# Mutating a minibinder against an HTH HARE-type domain-containing protein

The target was an HTH HARE-type domain-containing protein from Bacteroidota.

Target sequence: MVEKREYVKRLGVFLHQNGTTMSITELADHLKRNHFKTDSGADYEGGRGTYGFISTTYDWLVAQGQQAEADSVAKAFTKPDGSYAY

Starting minibinder: SEEEEEERRRRRRLEEILRQMEQGFAEFKAAVKSASESKGKGGAGGSSAARRALDTLANLFAEALGIANQGGDESEIERLAKQFKRAARKVKSQ

Here is the predicted structure of the unmutated complex.
Amino acid sequence: MVEKREYVKRLGVFLHQNGTTMSITELADHLKRNHFKTDSGADYEGGRGTYGFISTTYDWLVAQGQQAEADSVAKAFTKPDGSYAY
Amino acid sequence: SEEEEEERRRRRRLEEILRQMEQGFAEFKAAVKSASESKGKGGAGGSSAARRALDTLANLFAEALGIANQGGDESEIERLAKQFKRAARKVKSQ
């Protein structure tokens, strides 16, 4: 769905521009609050489907010719150990 | 039409609130960076209170962005912007 990818793009760009990150759990909570669903129709909970969605968003942005935005998304979200979720 | 014009005005107001939050975040981040340089590296990672505040502000922006993306209620975004300002002031007053 284009709307959830566009949301994560804008959030990721904001985070990267400010040299900060957001946990994958927090991202999943925001996706749920926005009523976005995984491709299988489930809610985002904890990290459910969120790793794959970040990867899908990255690929989508590259396909759109938006490499800088894709790189921002790849560097905006972190796993529990603090490493990037992408 | 009058409907289209009213919607454009509403959208401009929502985007302006989002821009004010973005600017406030950048200013807060710069203040945290300046303060933390007296304690260590020039990054924004020295204080756990400052780190929690940055996380809170980022989450408030993410929530406001989501509401704006759905064509949402201006009063709810204004409430989030007020929470944003309170959170930033609380840390500065330490």

All structures and binding effects described here were computed, and none was measured experimentally.

## Trial 1: F25L and G66N

Together, F25L and G66N sharply reduced predicted binding, and the starting design was kept. Phe25, in the binder's first helix, had rested against the target's Phe14, Asn18 and Thr20, while Gly66, in the second, had grazed Tyr7 and Asn34. The variant had no reliable binding pose, so the lost aromatic ring and the added polar amide both remained possible causes.

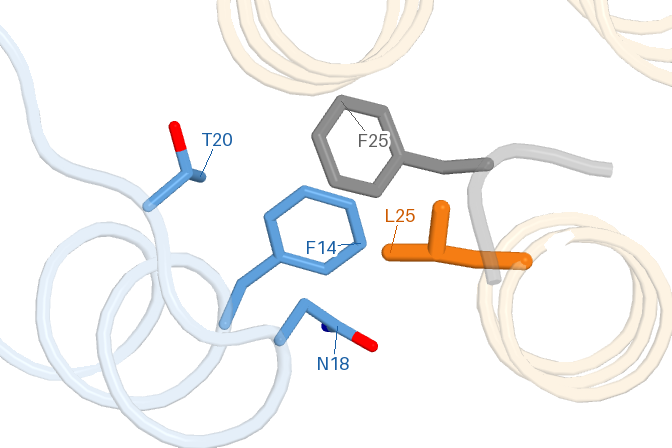
F25L beside target Phe14, Asn18 and Thr20, with the old side chain gray, the new one orange and target residues blue. Only one of the repeated predictions is pictured each time, with dashes for its possible hydrogen bonds; the text counts only contacts that most of the models share.

## Trial 2: N69M

N69M improved predicted binding and became the best design so far. Asn69, in the binder's second helix, had only brushed the target's Glu3 and Phe36, whereas methionine lay against Glu6 and Tyr7. Its long, flexible, nonpolar side chain probably covered the tyrosine ring better than a short amide could.

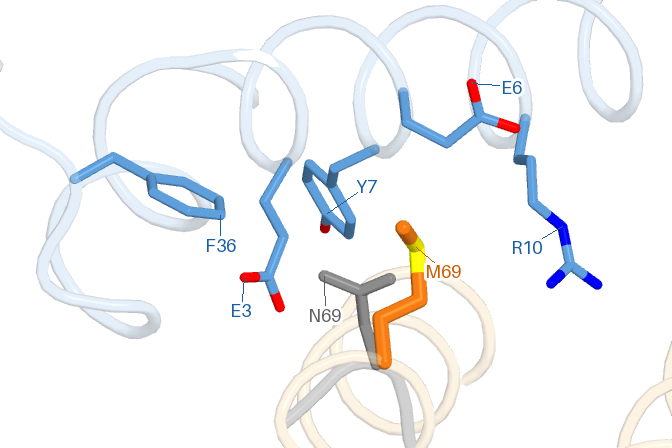
N69M with target Glu3, Glu6, Tyr7, Arg10 and Phe36.

## Trial 3: G66I

With G66I, predicted binding was essentially unchanged, and the mutation was not kept. Isoleucine reached the target's Tyr7, Leu31, Asn34 and Phe36, far more surface than glycine had touched. Nearby, binder Glu63 traded its packing against target Arg33 for hydrogen bonds to His30 and Asn34. The site accommodated bulk without evident benefit.

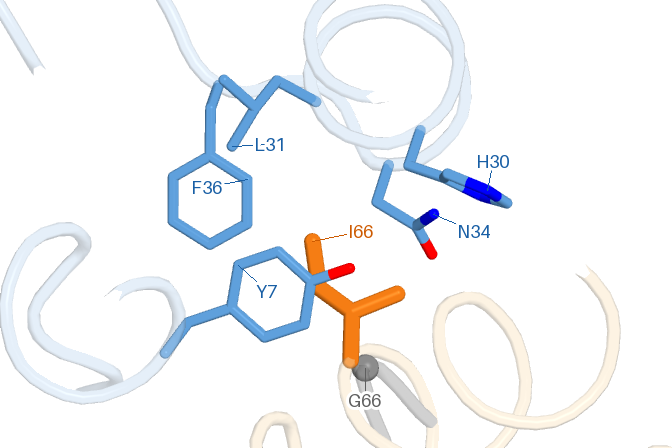
G66I among target Tyr7, His30, Leu31, Asn34 and Phe36.

## Trial 4: L65N and M69R

Predicted binding was greatly reduced by L65N with M69R, leaving no dependable pose, and both were discarded. Binder Leu65 had nestled among the target's Tyr7, Arg10 and Leu11, a helical turn from Met69. Polar and charged replacements probably suited this largely nonpolar patch poorly, though their effects could not be separated.

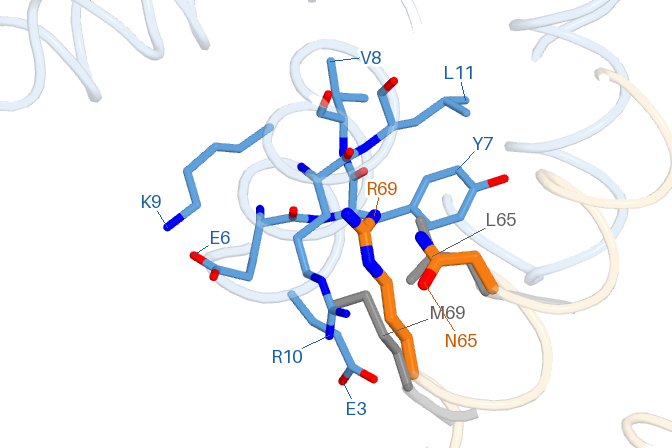
L65N and M69R laid onto the earlier pose, near target residues including Glu6, Tyr7, Arg10 and Leu11.

## Trial 5: E63D

E63D left predicted binding about the same and was not adopted. The shorter acid, in the binder's second helix, preserved the salt bridge to target Arg33, lost the packing against it and gained a hydrogen bond to His30. Either acid apparently served.

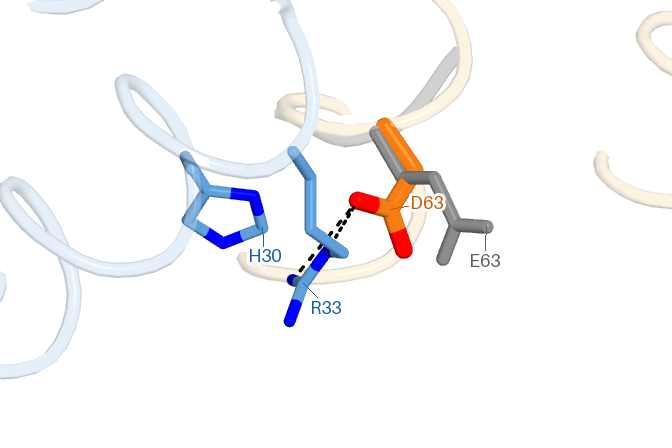
E63D with target His30 and Arg33.

## Trial 6: E5R and A88I

E5R and A88I made no appreciable difference to predicted binding, and neither was retained. These positions, in the binder's first and third helices, made no lasting target contact before or after, which plausibly explained the tolerance.

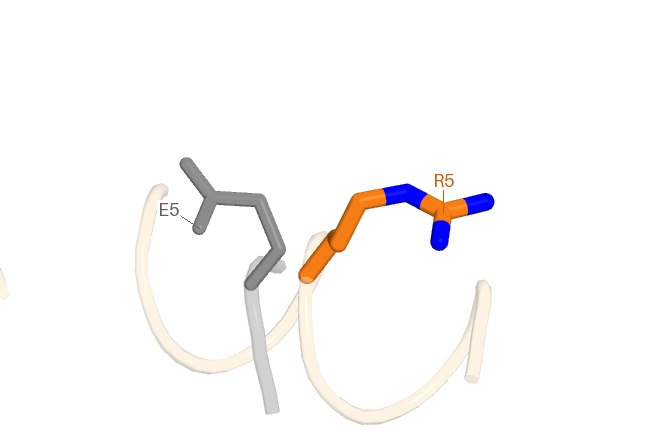
E5R, with no target residue close enough to be drawn.

## Trial 7: N59H and A62S

The pairing of N59H and A62S reduced predicted binding and was dropped. In the binder's second helix, His59 kept asparagine's hydrogen bonds to target Glu26 and His30 and also pressed against both. Ser62, like alanine, touched Leu11 and His30 and hydrogen-bonded to Tyr7 through the backbone. Binder Glu63 lost its packing against target Arg33. A hydroxyl beside Leu11 or a bulkier ring at 59 may have been costly, but the contacts gave no clear answer.

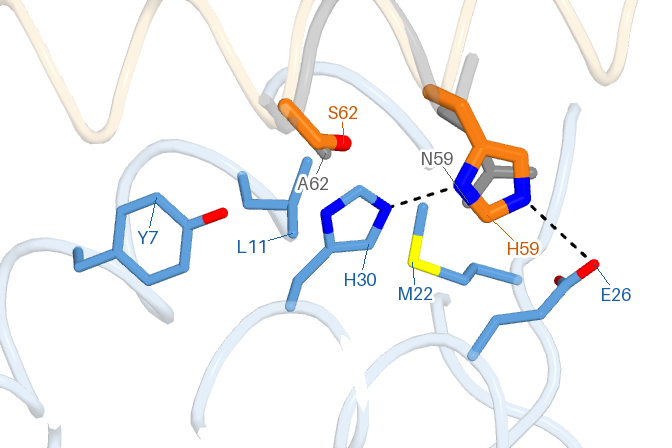
N59H and A62S with target Tyr7, Leu11, Met22, Glu26 and His30.

## Trial 8: G66A and A81H

Predicted binding improved with G66A and A81H, giving a new best design so far. Ala66 set a helix-favoring methyl group against the target's Tyr7 and Asn34. In the binder's third helix, Ala81 had made no steady contact, but histidine leaned on target Phe14 and hydrogen-bonded to Asn18, pairing a flat ring with polar nitrogens.

The binder's first helix meanwhile lost contacts: Glu15 gave up its salt bridge to target Arg10, and Glu22 and Phe25 left Phe14. Neither mutation was tested alone, so the gain belonged to the pair.

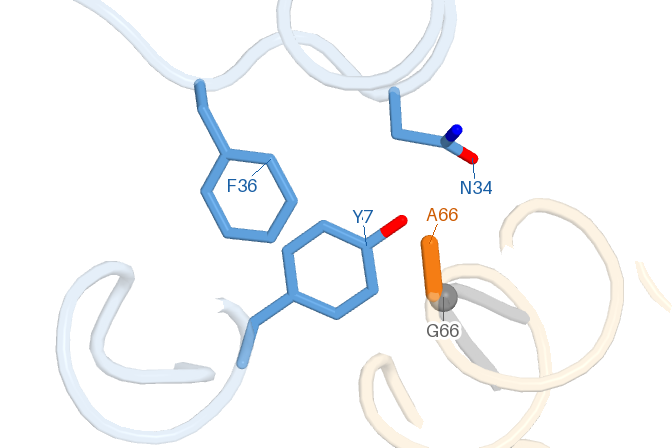
G66A with target Tyr7, Asn34 and Phe36.

## Trial 9: E37A

After E37A, predicted binding stayed roughly level, and glutamate was kept. Neither side chain at this position in the binder's first helix engaged the target, so the charge seemed dispensable.

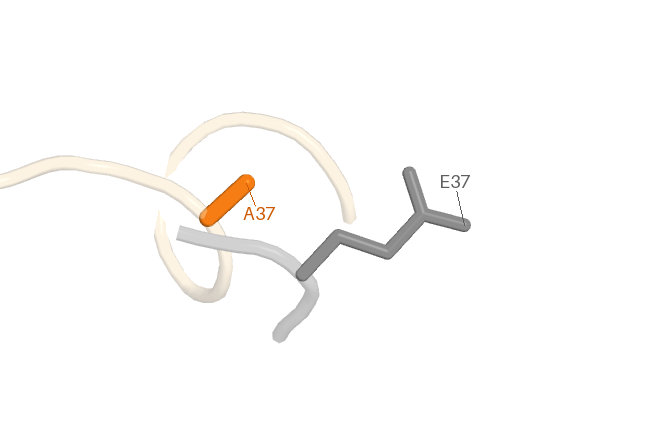
E37A, with no target residue near enough to be drawn.

## Trial 10: N59R, A62S, L65Q and F84L

Combining N59R, A62S, L65Q and F84L reduced predicted binding severely, and the set was rejected. No trustworthy pose emerged. The mutations altered the binder's hydrogen-bonding partner for target Glu26 and His30, put polar groups where Leu11 had been covered, and removed a third-helix ring that had lain against Phe14 and Asn18. Any of these could have contributed.

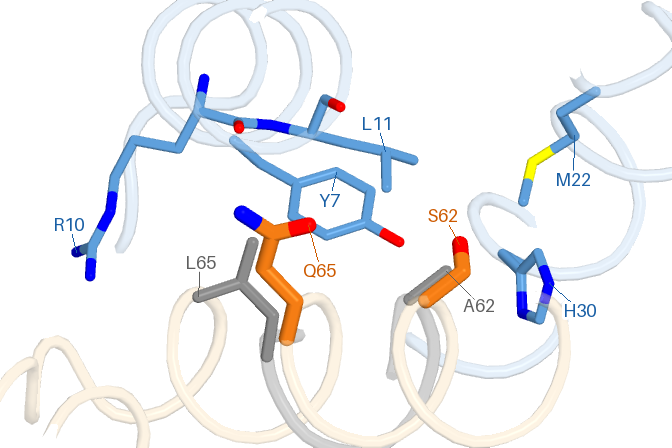
A62S and L65Q laid onto the earlier pose, with target Tyr7, Arg10, Leu11, Met22 and His30.

## Trial 11: M69V

M69V alone greatly reduced predicted binding, so methionine stayed. Binder Met69 had by then spanned the target's Val2, Glu6, Tyr7 and Arg10, while valine reached only Val2 and Tyr7. Nonpolar character was apparently insufficient without length, and valine's branching also suits helices less well.

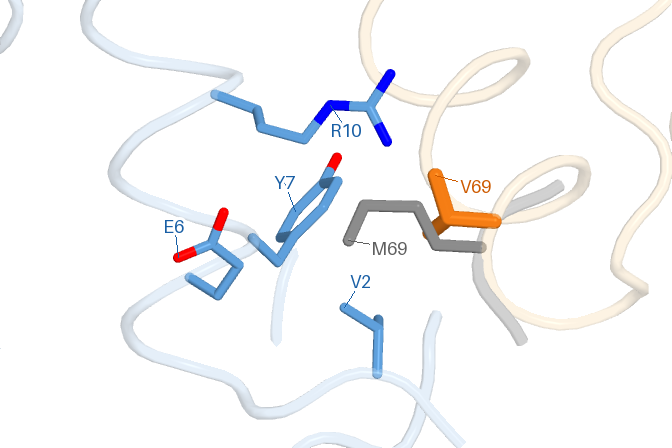
M69V with target Val2, Glu6, Tyr7 and Arg10.

## Trial 12: E15K, E16R, Q23E and D55A

The set E15K, E16R, Q23E and D55A improved predicted binding and was carried forward as the best design so far. None of the new side chains touched the target steadily, and only Asp55, in the binder's second helix, had been in slight contact, with target Thr20.

Elsewhere, binder Phe61 gained contact with target Leu11, Ile77 settled against Arg10, and His81 hydrogen-bonded to Gln17. Binder Arg13 was also no longer near the like-charged target Arg33, though binder Glu63 lost contacts. The benefit may have been indirect and could not be assigned to one mutation.

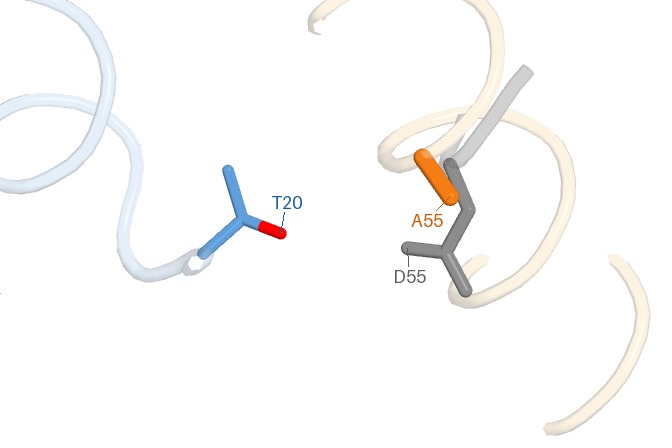
D55A beside target Thr20.

## Trial 13: L65K

A large reduction in predicted binding followed L65K, which was discarded. The variant had no credible pose. Lysine would have brought a positive charge beside target Arg10 and into the nonpolar space by Tyr7 and Leu11. Tested alone, it suggested that losing binder Leu65 could also have accounted for trials 4 and 10.

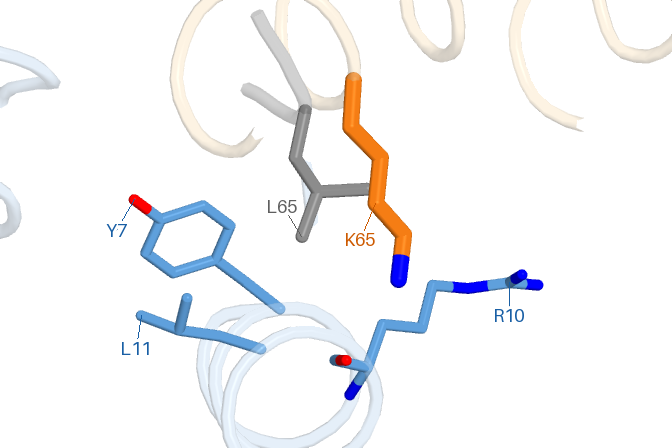
L65K laid onto the earlier pose, with target Tyr7, Arg10 and Leu11.

## Trial 14: K85N

K85N reduced predicted binding and was not kept. Lys85, in the binder's third helix, had only skimmed the target's Phe14, Gln17 and Asn18, and asparagine made no steady contact. Yet the pose shifted. Binder Glu74 lost its salt bridge to target Arg10, Ile77 left that arginine, and His81 left Phe14, which binder Glu22 and Phe25 regained. The long lysine may have helped seat the third helix.

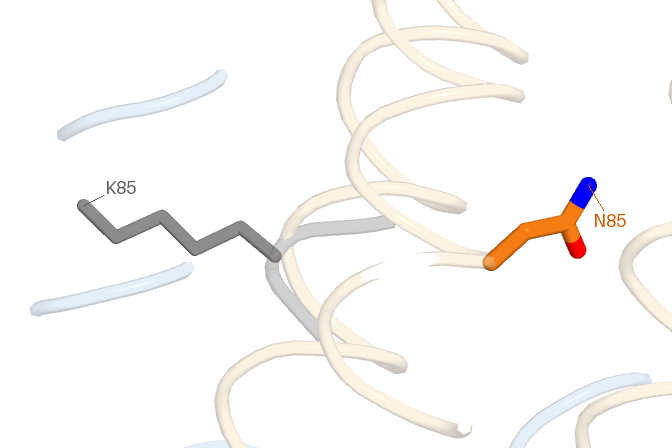
K85N with the old binder laid onto the new pose and no target residue close enough to be drawn.

## Trial 15: K33R, S47R, E63D and K85T

Predicted binding was reduced with K33R, S47R, E63D and K85T, and all were dropped. Binder positions 33 and 47 stayed clear of the target, while Asp63 formed a hydrogen bond to target His30 and a salt bridge to Arg33. Binder Thr85 lost lysine's light contacts, and the pose shifted with the same third-helix losses as in trial 14. That resemblance pointed to K85T without isolating it.

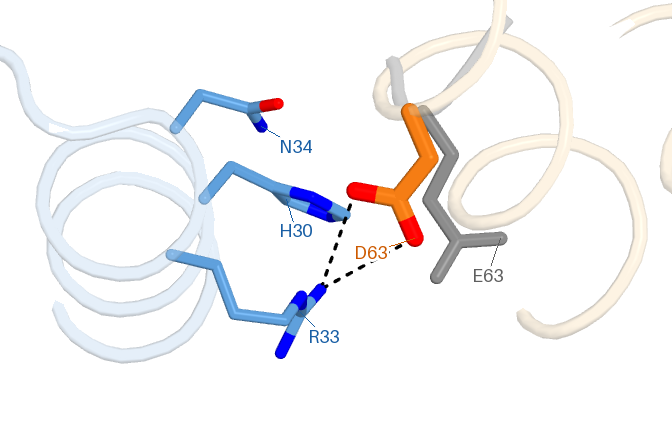
E63D with target His30, Arg33 and Asn34.

## Trial 16: N59H, H81T, R89K and K92L

N59H, H81T, R89K and K92L together reduced predicted binding and were not retained. Binder His59 preserved the hydrogen bonds to target Glu26 and His30 and added packing against Met22 and Glu26. Binder Thr81, however, scarcely reached target Phe14 and lost the bond to Gln17. Positions 89 and 92 had little or no contact either way. Binder Phe61 and Ile77 also left target Leu11 and Arg10, respectively. Losing the ring at 81 was a plausible cause, although N59H had featured in an earlier decline too.

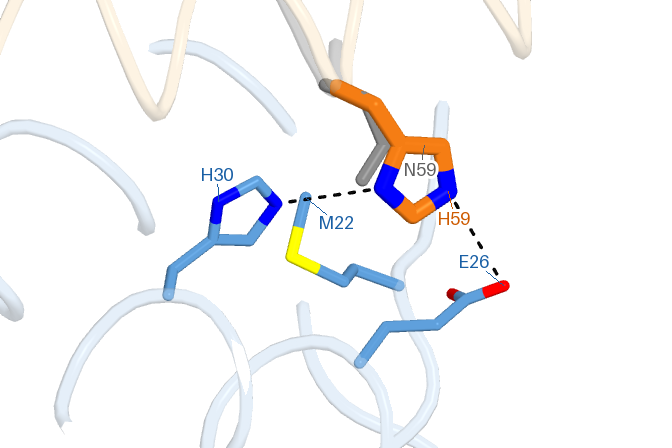
N59H with target Met22, Glu26 and His30.

## The final design

The best design overall came from trial 12 and carried E15K, E16R, Q23E, D55A, G66A, N69M and A81H. Its predicted binding was greatly improved over the start, with a confidently modelled interface.

Final minibinder: SEEEEEERRRRRRLKRILRQMEEGFAEFKAAVKSASESKGKGGAGGSSAARRALATLANLFAEALAIAMQGGDESEIERLHKQFKRAARKVKSQ

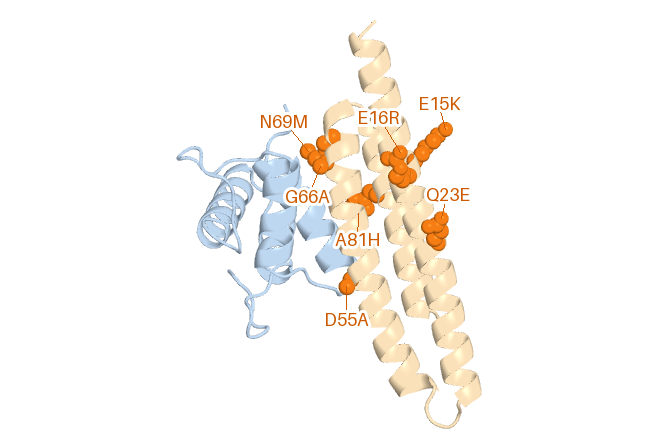
The final complex, with the target pale blue, the binder pale orange and side chains that differ from the start as orange spheres.

## What the target wants from a binder

The predictions favored nonpolar cover for the target's Tyr7, Arg10, Leu11 and Phe14, supplied largely by the binder's second helix. Leucine at 65 and a long, unbranched methionine at 69 had the clearest support, flanked by Phe61 and small alanines at 62 and 66. Binder Asn59 supplied hydrogen bonds to target Glu26 and His30.

On the binder's third helix, the favored arrangement set Glu74 and Ile77 against target Arg10, the rings of His81 and Phe84 against Phe14, and Lys85 at the edge. Several of these residues were never varied alone, so their individual importance remained uncertain.

The predictions argued against polar or charged residues at binder position 65 and short side chains at 69 or 85. Extra bulk at 66 and a shorter acid at 63 brought no predicted gain.